User: The target is a PASTA domain-containing protein from an unclassified Pseudonocardia, possibly just one domain of it, and the binder is a nanobody.

Target: MAEPTPIAAAPVATSWTMPNLVGTGLQDAQDAIQTLTSYGIAITKSHDATGAGRRQILDRDWKVCDQNVSPGATITSGTLIDFGAAKLSESC

Starting nanobody: QVQLQESGGGLVQAGGSLRLSCAASGNIYRIKRMGWYRQAPGKEREFVASILSDGSTYYADSVKGRFTISRDNAKNTVYLQMNSLKPEDTAVYYCAVRALLRGAPYYYNDYWGQGTQVTVSS

In silico complex, binder last:
Amino acid sequence: MAEPTPIAAAPVATSWTMPNLVGTGLQDAQDAIQTLTSYGIAITKSHDATGAGRRQILDRDWKVCDQNVSPGATITSGTLIDFGAAKLSESC
Amino acid sequence: QVQLQESGGGLVQAGGSLRLSCAASGNIYRIKRMGWYRQAPGKEREFVASILSDGSTYYADSVKGRFTISRDNAKNTVYLQMNSLKPEDTAVYYCAVRALLRGAPYYYNDYWGQGTQVTVSS
């Protein structure tokens, strides 16, 4: 009597744990989310943490001051991630 | 859970001065930023000035040299000293605070005041 033992495919992750990215470069933070999620979250958003409304045209000129999703929270492909950013020379 | 009390608005002649205040209260663990925005009739709300937790200040070009933002960390209060006022400064001025609440996740939110009217007559 053969008992079929199916070899289950490894589950493809559909949710992940939000890292703490405060203090990292803005480009590095987006890259970290893309790597963590295997591009399940391909795009993150940003805004000017100072409130002045400056655009983050070149992500490498900016660093993360805050994130809308707390570290440790569950994120999925539908989660909007939005970083508050400041220039590298500025404080948060 | 954050309450903002604005004061100091009013009517002033061109060239005059006003000082706005905004006190933040509630279950606040940490304030990241306090600032002022304004909205004239028929216009979009615009940035005026902000002060970050390290004391760094930022100003809109239209107010640099005339307006000064400051804060009293012990009172969670932000001030806007407005000098050399012009009729184009006429607007409702809103206090805004980005803060983390006690017991909340690592997650800043923005809170807004109800606004105070500033009217500068020519």
């Amino acid at each position: 009597m053969a008992e079929p033992t199916p070899i289950a495919a490894a589950p493809v992750a559909t949710s992940w744990t939000m890292p703490n990215l405060v203090g990292t470069g803005l480009q590095d933070a987006q890259d970290a989310i893309q790597t963590l999620t295997s591009y399940g979250i391909a795009i993150t958003k940003s805004h000017d943490a100072t409130g002045a409304g400056r655009r983050q045209i070149l992500d490498r000129d900016w660093k993360v001051c805050d994130q809308n999703v707390s570290p440790g929270a569950t994120i999925t492909s539908g989660t909007l991630i939005d970083f508050g950013a400041a220039k590298l020379s500025e404080s948060c | 859970q954050v309450q903002l009390q604005e004061s100091g608005g009013g009517l002033v002649q061109a060239g005059g001065s006003l000082r706005l205040s905004c006190a933040a209260s509630g279950n606040i663990y940490r304030i990241k930023r306090m600032g002022w925005y304004r909205q004239a009739p028929g216009k979009e709300r615009e940035f005026v000035a902000s002060i970050l937790s390290d004391g760094s200040t930022y100003y809109a070009d239209s107010v640099k040299g005339r307006f000064t933002i400051s804060r009293d960390n012990a009172k969670n209060t932000v001030y806007l000293q407005m000098n050399s006022l012009k009729p184009e400064d006429t607007a409702v001025y809103y206090c805004a605070v980005r803060a983390l609440l006690r017991g909340a996740p690592y997650y800043y939110n923005d809170y807004w005041g109800q606004g105070t009217q500033v009217t500068v007559s020519s």

Where is the site?

Expert: It spans target strand residues including H47, D66 and Q67, and loop residues A49 to A52, N68 to S70 and E90 to C92. Numbering is sequential along each chain, not by antibody convention. Every structure, gain, loss and neutral result here is computed rather than measured.

User: The starting nanobody is the first parent, the best design so far, and its contacts are unknown because it has no reliable placement. How would changing its L to N at position 52 and Y to R at position 107 affect the interaction?

Expert: They are predicted to weaken it. The placement stays uncertain, so contacts cannot explain the result of this CDR2 and CDR3 pair.

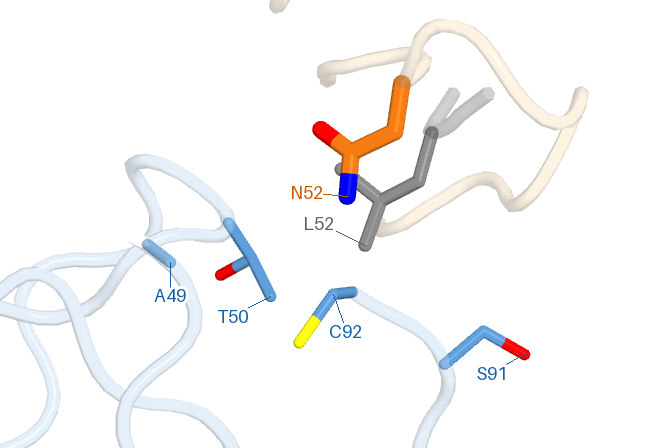
L to N at position 52, with the old side chain gray, the new one orange, and target A49, T50, S91 and C92 blue. The close-ups each come from a single predicted structure, whose polar contacts are dashed; the discussion ignores those that don't recur across predictions.

User: Is binding better after Y to D at position 58, in CDR2?

Expert: No, it's predicted to be worse. Losing the aromatic surface may matter, though there is no dependable pose to check.

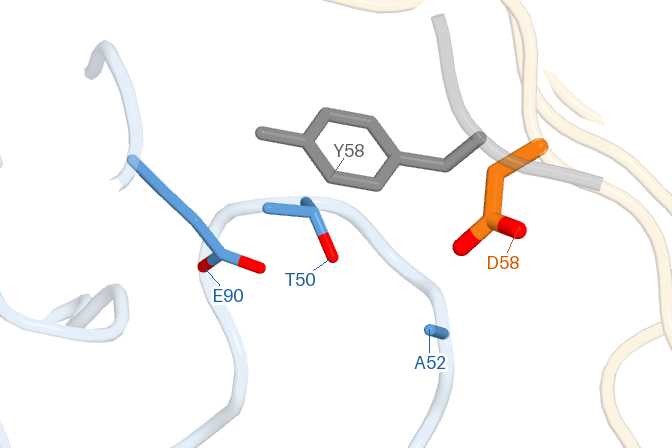
Y to D at position 58, with target T50, A52 and E90.

User: Is D to N at position 54 with Y to K at position 58 an upgrade?

Expert: No, it's a predicted downgrade, still without a settled pose. CDR2 becomes more positive and again loses its tyrosine, and either could be responsible.

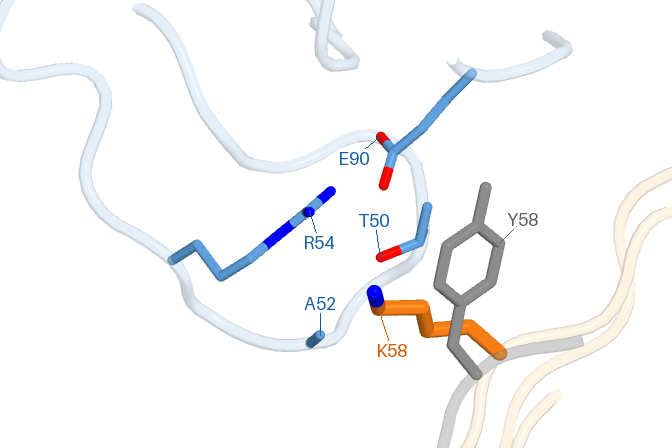
Y to K at position 58, with target T50, A52, R54 and E90.

User: In CDR3, how would Y to W at position 106 and Y to D at position 107 change the interaction?

Expert: They likely wouldn't change predicted binding. The larger ring and added acid leave the placement unresolved.

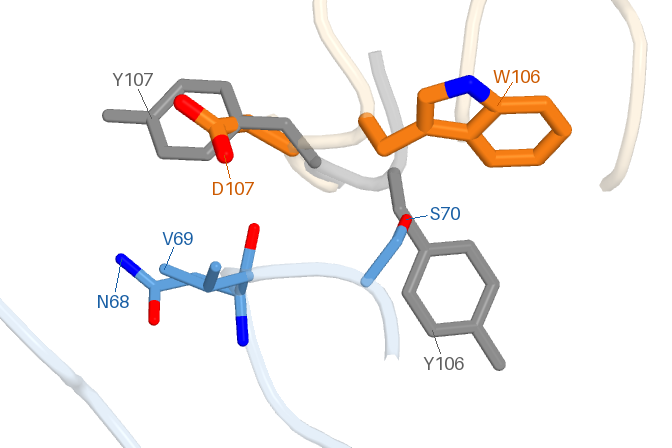
Y to W at position 106 and Y to D at position 107, old binder overlaid on the new pose, with target N68, V69 and S70.

User: Is binding better after Y to G at position 108?

Expert: Not better; it's predicted to be about the same. The glycine makes no consistent target contact.

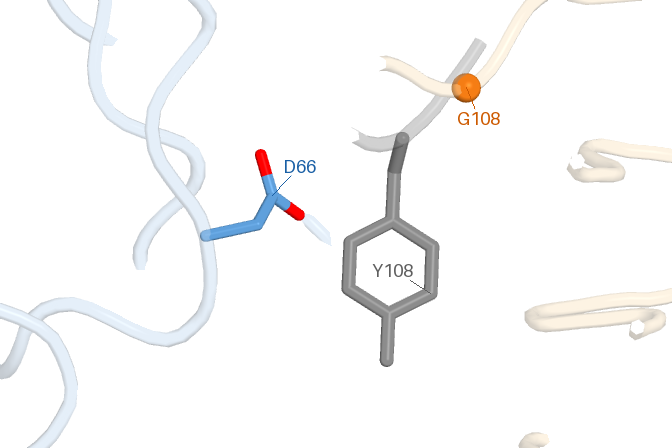
Y to G at position 108, with target D66.

User: Is R to S at position 102, also in CDR3, an upgrade?

Expert: No, it's a predicted sideways move. The serine finds no lasting partner, and the starting nanobody remains the parent.

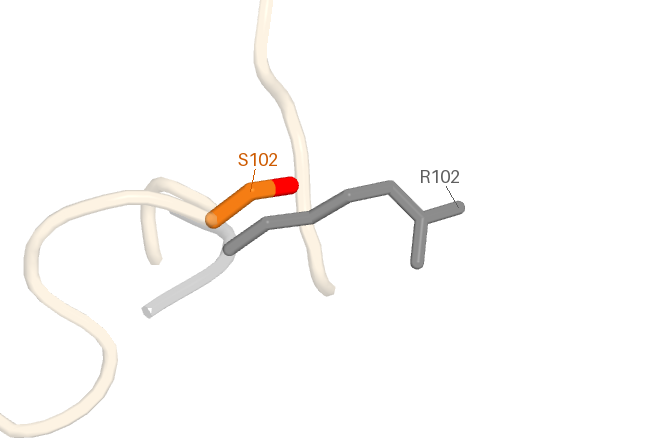
R to S at position 102, old binder overlaid on the new pose, with no target residue nearby.

User: How would K to F at position 32, in CDR1, change the interaction?

Expert: It is predicted to strengthen it, and this design becomes the parent. The nanobody now has a defined pose, with its F32 against target D66. A lysine might seem the natural partner for an aspartate, but a flat ring apparently fits this surface better.

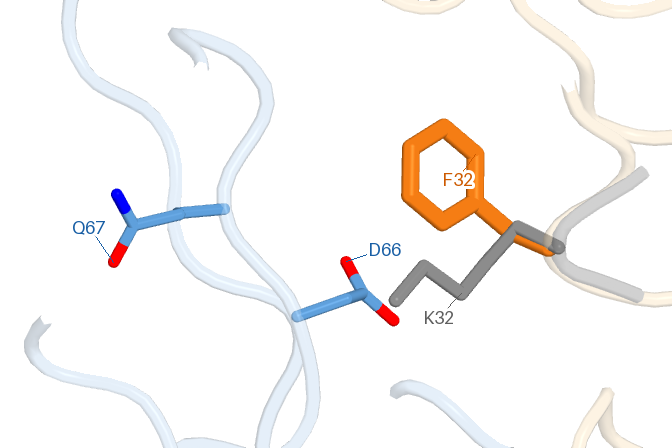
K to F at position 32, old binder overlaid on the new pose, with target D66 and Q67.

User: In this parent, binder D54 touches target C92 and hydrogen-bonds to its backbone. Is binding better after D to W at position 54?

Expert: No, it's predicted to be worse. Tryptophan still touches C92, but the backbone bond passes to binder S56. Binder Y108 also loses its bond to target N68's backbone and its contact with D82, suggesting that the bulk shifts the nanobody.

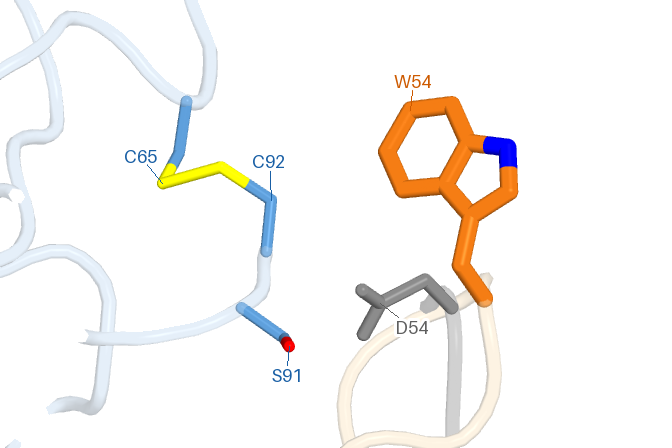
D to W at position 54, with target C65, S91 and C92.

User: Binder L52 rests against target A49 and C92. Is L to F at position 52 an upgrade?

Expert: No, it's a large predicted downgrade. The pose becomes uncertain, perhaps because a rigid ring cannot fit where leucine does.

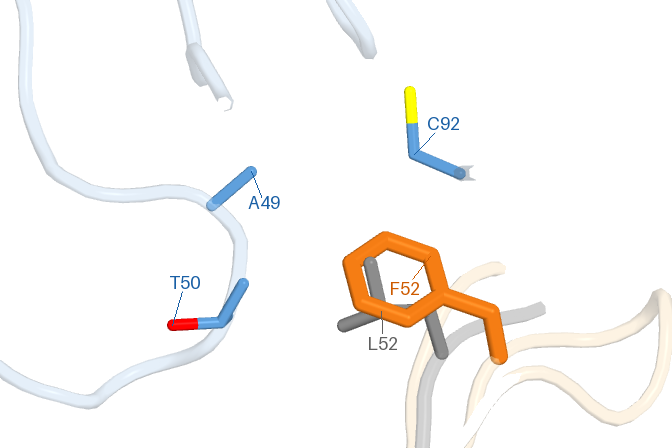
L to F at position 52, with target A49, T50 and C92.

User: How would L to W at position 52 change the interaction at that same spot?

Expert: It is predicted to weaken it greatly, again leaving no reliable pose. Both aromatic substitutions point to limited room here.

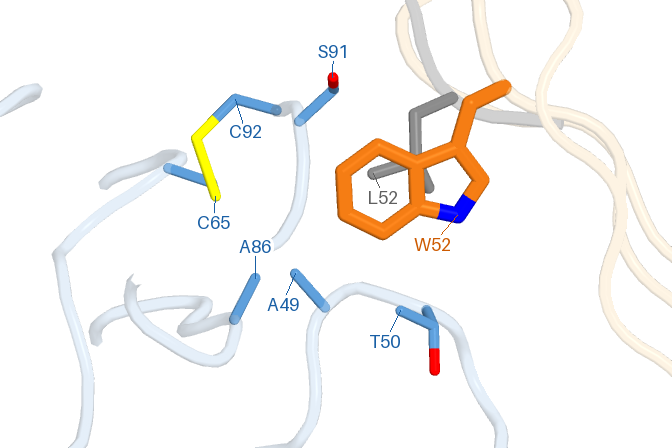
L to W at position 52, with target residues including A49, T50 and C92.

User: Binder R33 hydrogen-bonds to target A49's backbone and lies along T50 and G51. Is binding better after R to T at position 33?

Expert: No, predicted binding is worse. Threonine keeps the bond but seems too short to cover T50 and G51. Binder Y108 also loses its packing against target D66.

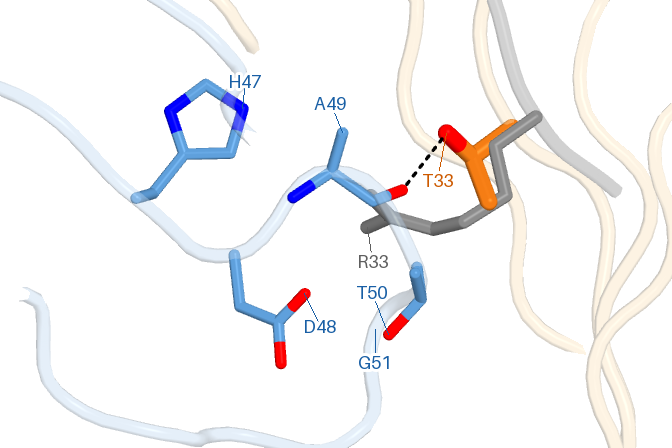
R to T at position 33, with target H47 through G51.

User: Binder S56 contacts target S91, while binder L100 grazes target N68. Is S to D at position 56 with L to A at position 100 an upgrade?

Expert: No, it's a predicted downgrade. The placement becomes unreliable, and the effects of adding charge and trimming leucine cannot be separated.

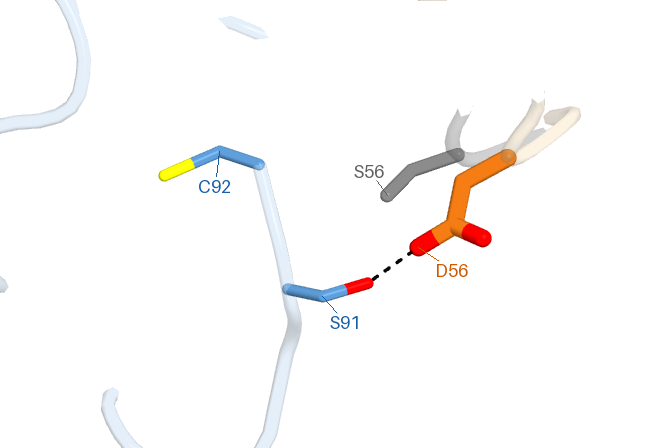
S to D at position 56, with target S91 and C92.

User: Binder R98, in CDR3, leans on target H47 and hydrogen-bonds to it. How would R to K at position 98 change the interaction?

Expert: It is predicted to strengthen it, giving a new parent. Lysine keeps the H47 bond and adds a salt bridge to target D66, probably because its compact charged tip fits between them. Binder P105's backbone gains a bond to target S70, although binder Y108 leaves target D82.

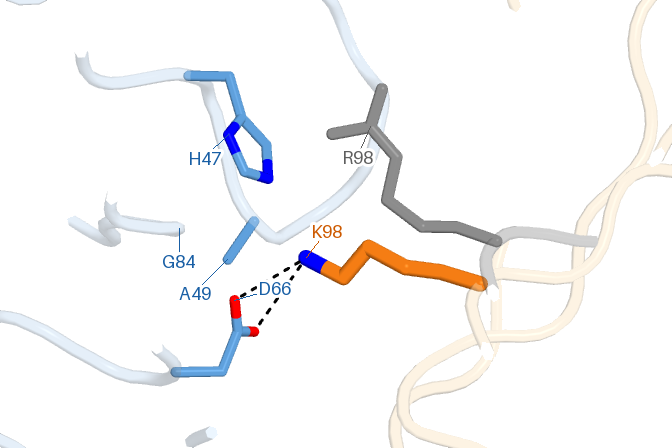
R to K at position 98, with target H47, A49, D66 and G84.

User: Binder Y108 contacts target H47, D66, Q67 and N68, with hydrogen bonds including those to D66 and N68's backbone. Binder D110 has no stable contact. Is binding better after Y to E at position 108 and D to E at position 110?

Expert: Better, yes, in the prediction, and both substitutions carry forward. Neither glutamate holds a target contact, but binder Y107 now bonds to target D66, binder Y106 moves from target A73 to V69, and binder R33 settles against target A49. CDR3 seems to shift so that Y107 takes over Y108's role. Neither substitution can be credited alone.

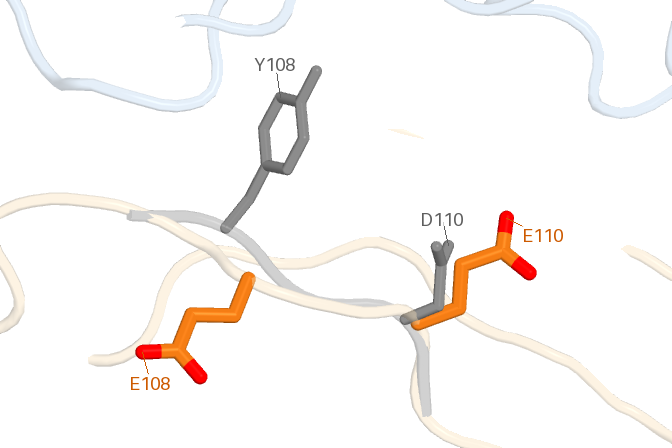
Y to E at position 108 and D to E at position 110, old binder overlaid on the new pose, with no target residue nearby.

User: With binder Y106 now against target V69, is Y to P at position 106 an upgrade?

Expert: No, it's a predicted downgrade. Proline only brushes target N68, and binder Y107 loses its Q67 contact and its bonds to D66 and N68. Proline's constrained backbone probably pulls its neighbour out of place.

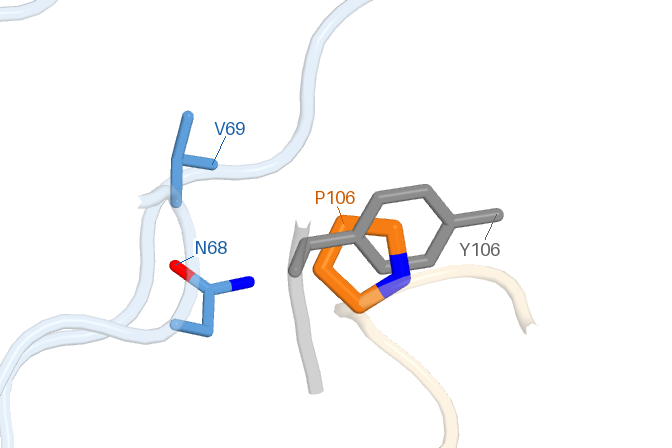
Y to P at position 106, with target N68 and V69.

User: Binder Y107 lies against target H47, Q67 and N68, bonds to D66 and pairs backbones with N68. How would Y to D at position 107 change the interaction?

Expert: It is predicted to weaken it. Aspartate keeps none of those contacts, plausibly because it lacks the ring and is repelled by D66. Bonds from binder D54 to target C92 and binder K98 to target H47 also go, and new ones from binder R30 and Y106 don't compensate. The earlier neutral pair containing this substitution may have had no settled interface to lose.

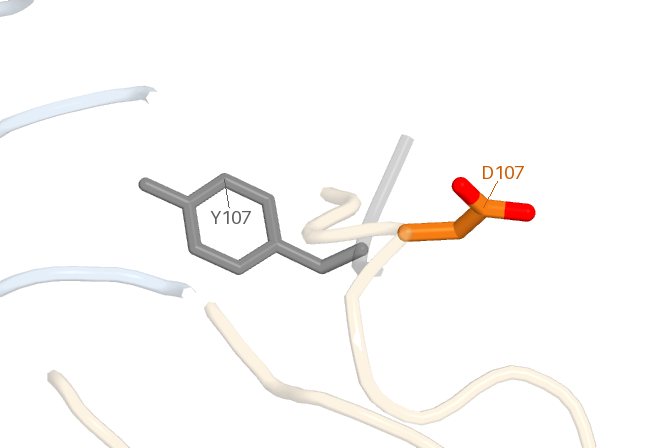
Y to D at position 107, old binder overlaid on the new pose, with no target residue nearby.

User: Binder R33 covers target A49 to G51, and binder S56 touches target S91. Is binding better after R to W at position 33 and S to Q at position 56?

Expert: No, it's predicted to be far worse, with no trustworthy pose. Tryptophan may be unable to follow the target loop as arginine does, but the glutamine could also contribute.

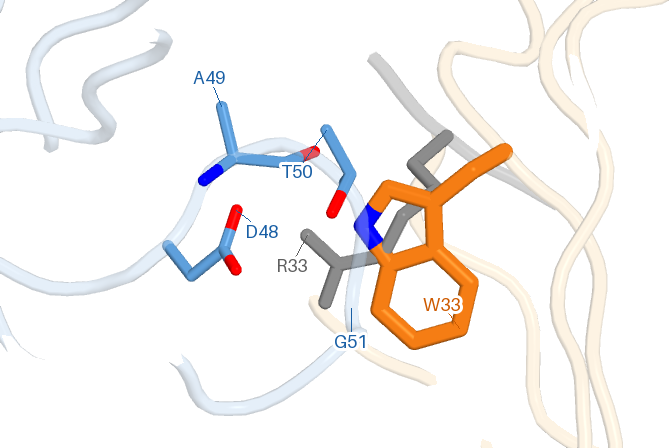
R to W at position 33, with target D48 through G51.

User: Binder F32 sits against target D66. Is F to M at position 32 an upgrade?

Expert: No, it's a large predicted downgrade. Methionine still touches D66, but binder R33's packing against A49, Y106's against V69 and Y107's bond to D66 all disappear. Binder E108 also comes close to the like-charged D66. The ring may brace the interface in a way that flexible methionine or lysine cannot.

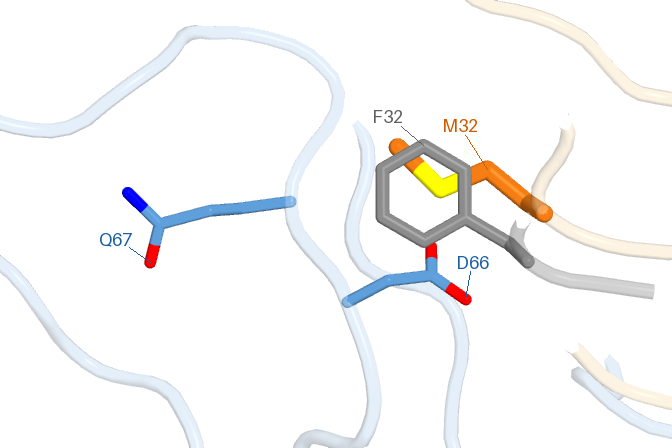
F to M at position 32, with target D66 and Q67.

User: Which design is best overall?

Expert: The one combining K to F at position 32, R to K at position 98, Y to E at position 108 and D to E at position 110. It is predicted to bind far better than the start, with a confidently modelled interface.

Its sequence: QVQLQESGGGLVQAGGSLRLSCAASGNIYRIFRMGWYRQAPGKEREFVASILSDGSTYYADSVKGRFTISRDNAKNTVYLQMNSLKPEDTAVYYCAVKALLRGAPYYENEYWGQGTQVTVSS

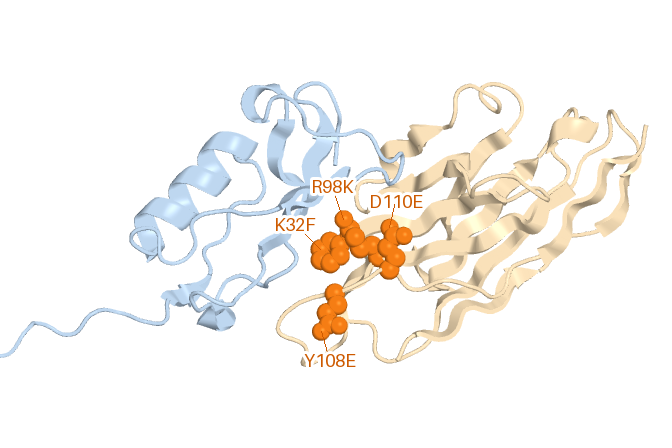
The final complex, target pale blue and binder pale orange, with side chains that differ from the start as orange spheres.

User: What does this target want from a binder?

Expert: The predictions favor surrounding target D66 with a ring at binder position 32, a lysine at 98 that also reaches target H47, and a hydrogen-bonding tyrosine at 107. Binder P105 to Y107 run along target N68 to S70, pairing backbones and placing Y106 against V69.

Along target A49 to A52, they favor a long arginine at binder position 33, supported by binder Y37, F47 and S50, which no design varies. Near target E90 to C92, they favor leucine at 52, aspartate at 54 and tyrosine at 58, with less direct evidence for serine at 56.

They disfavor aromatic bulk at 52 or 54, shortening 33, proline at 106, aspartate at 58 or 107, and losing the ring at 32.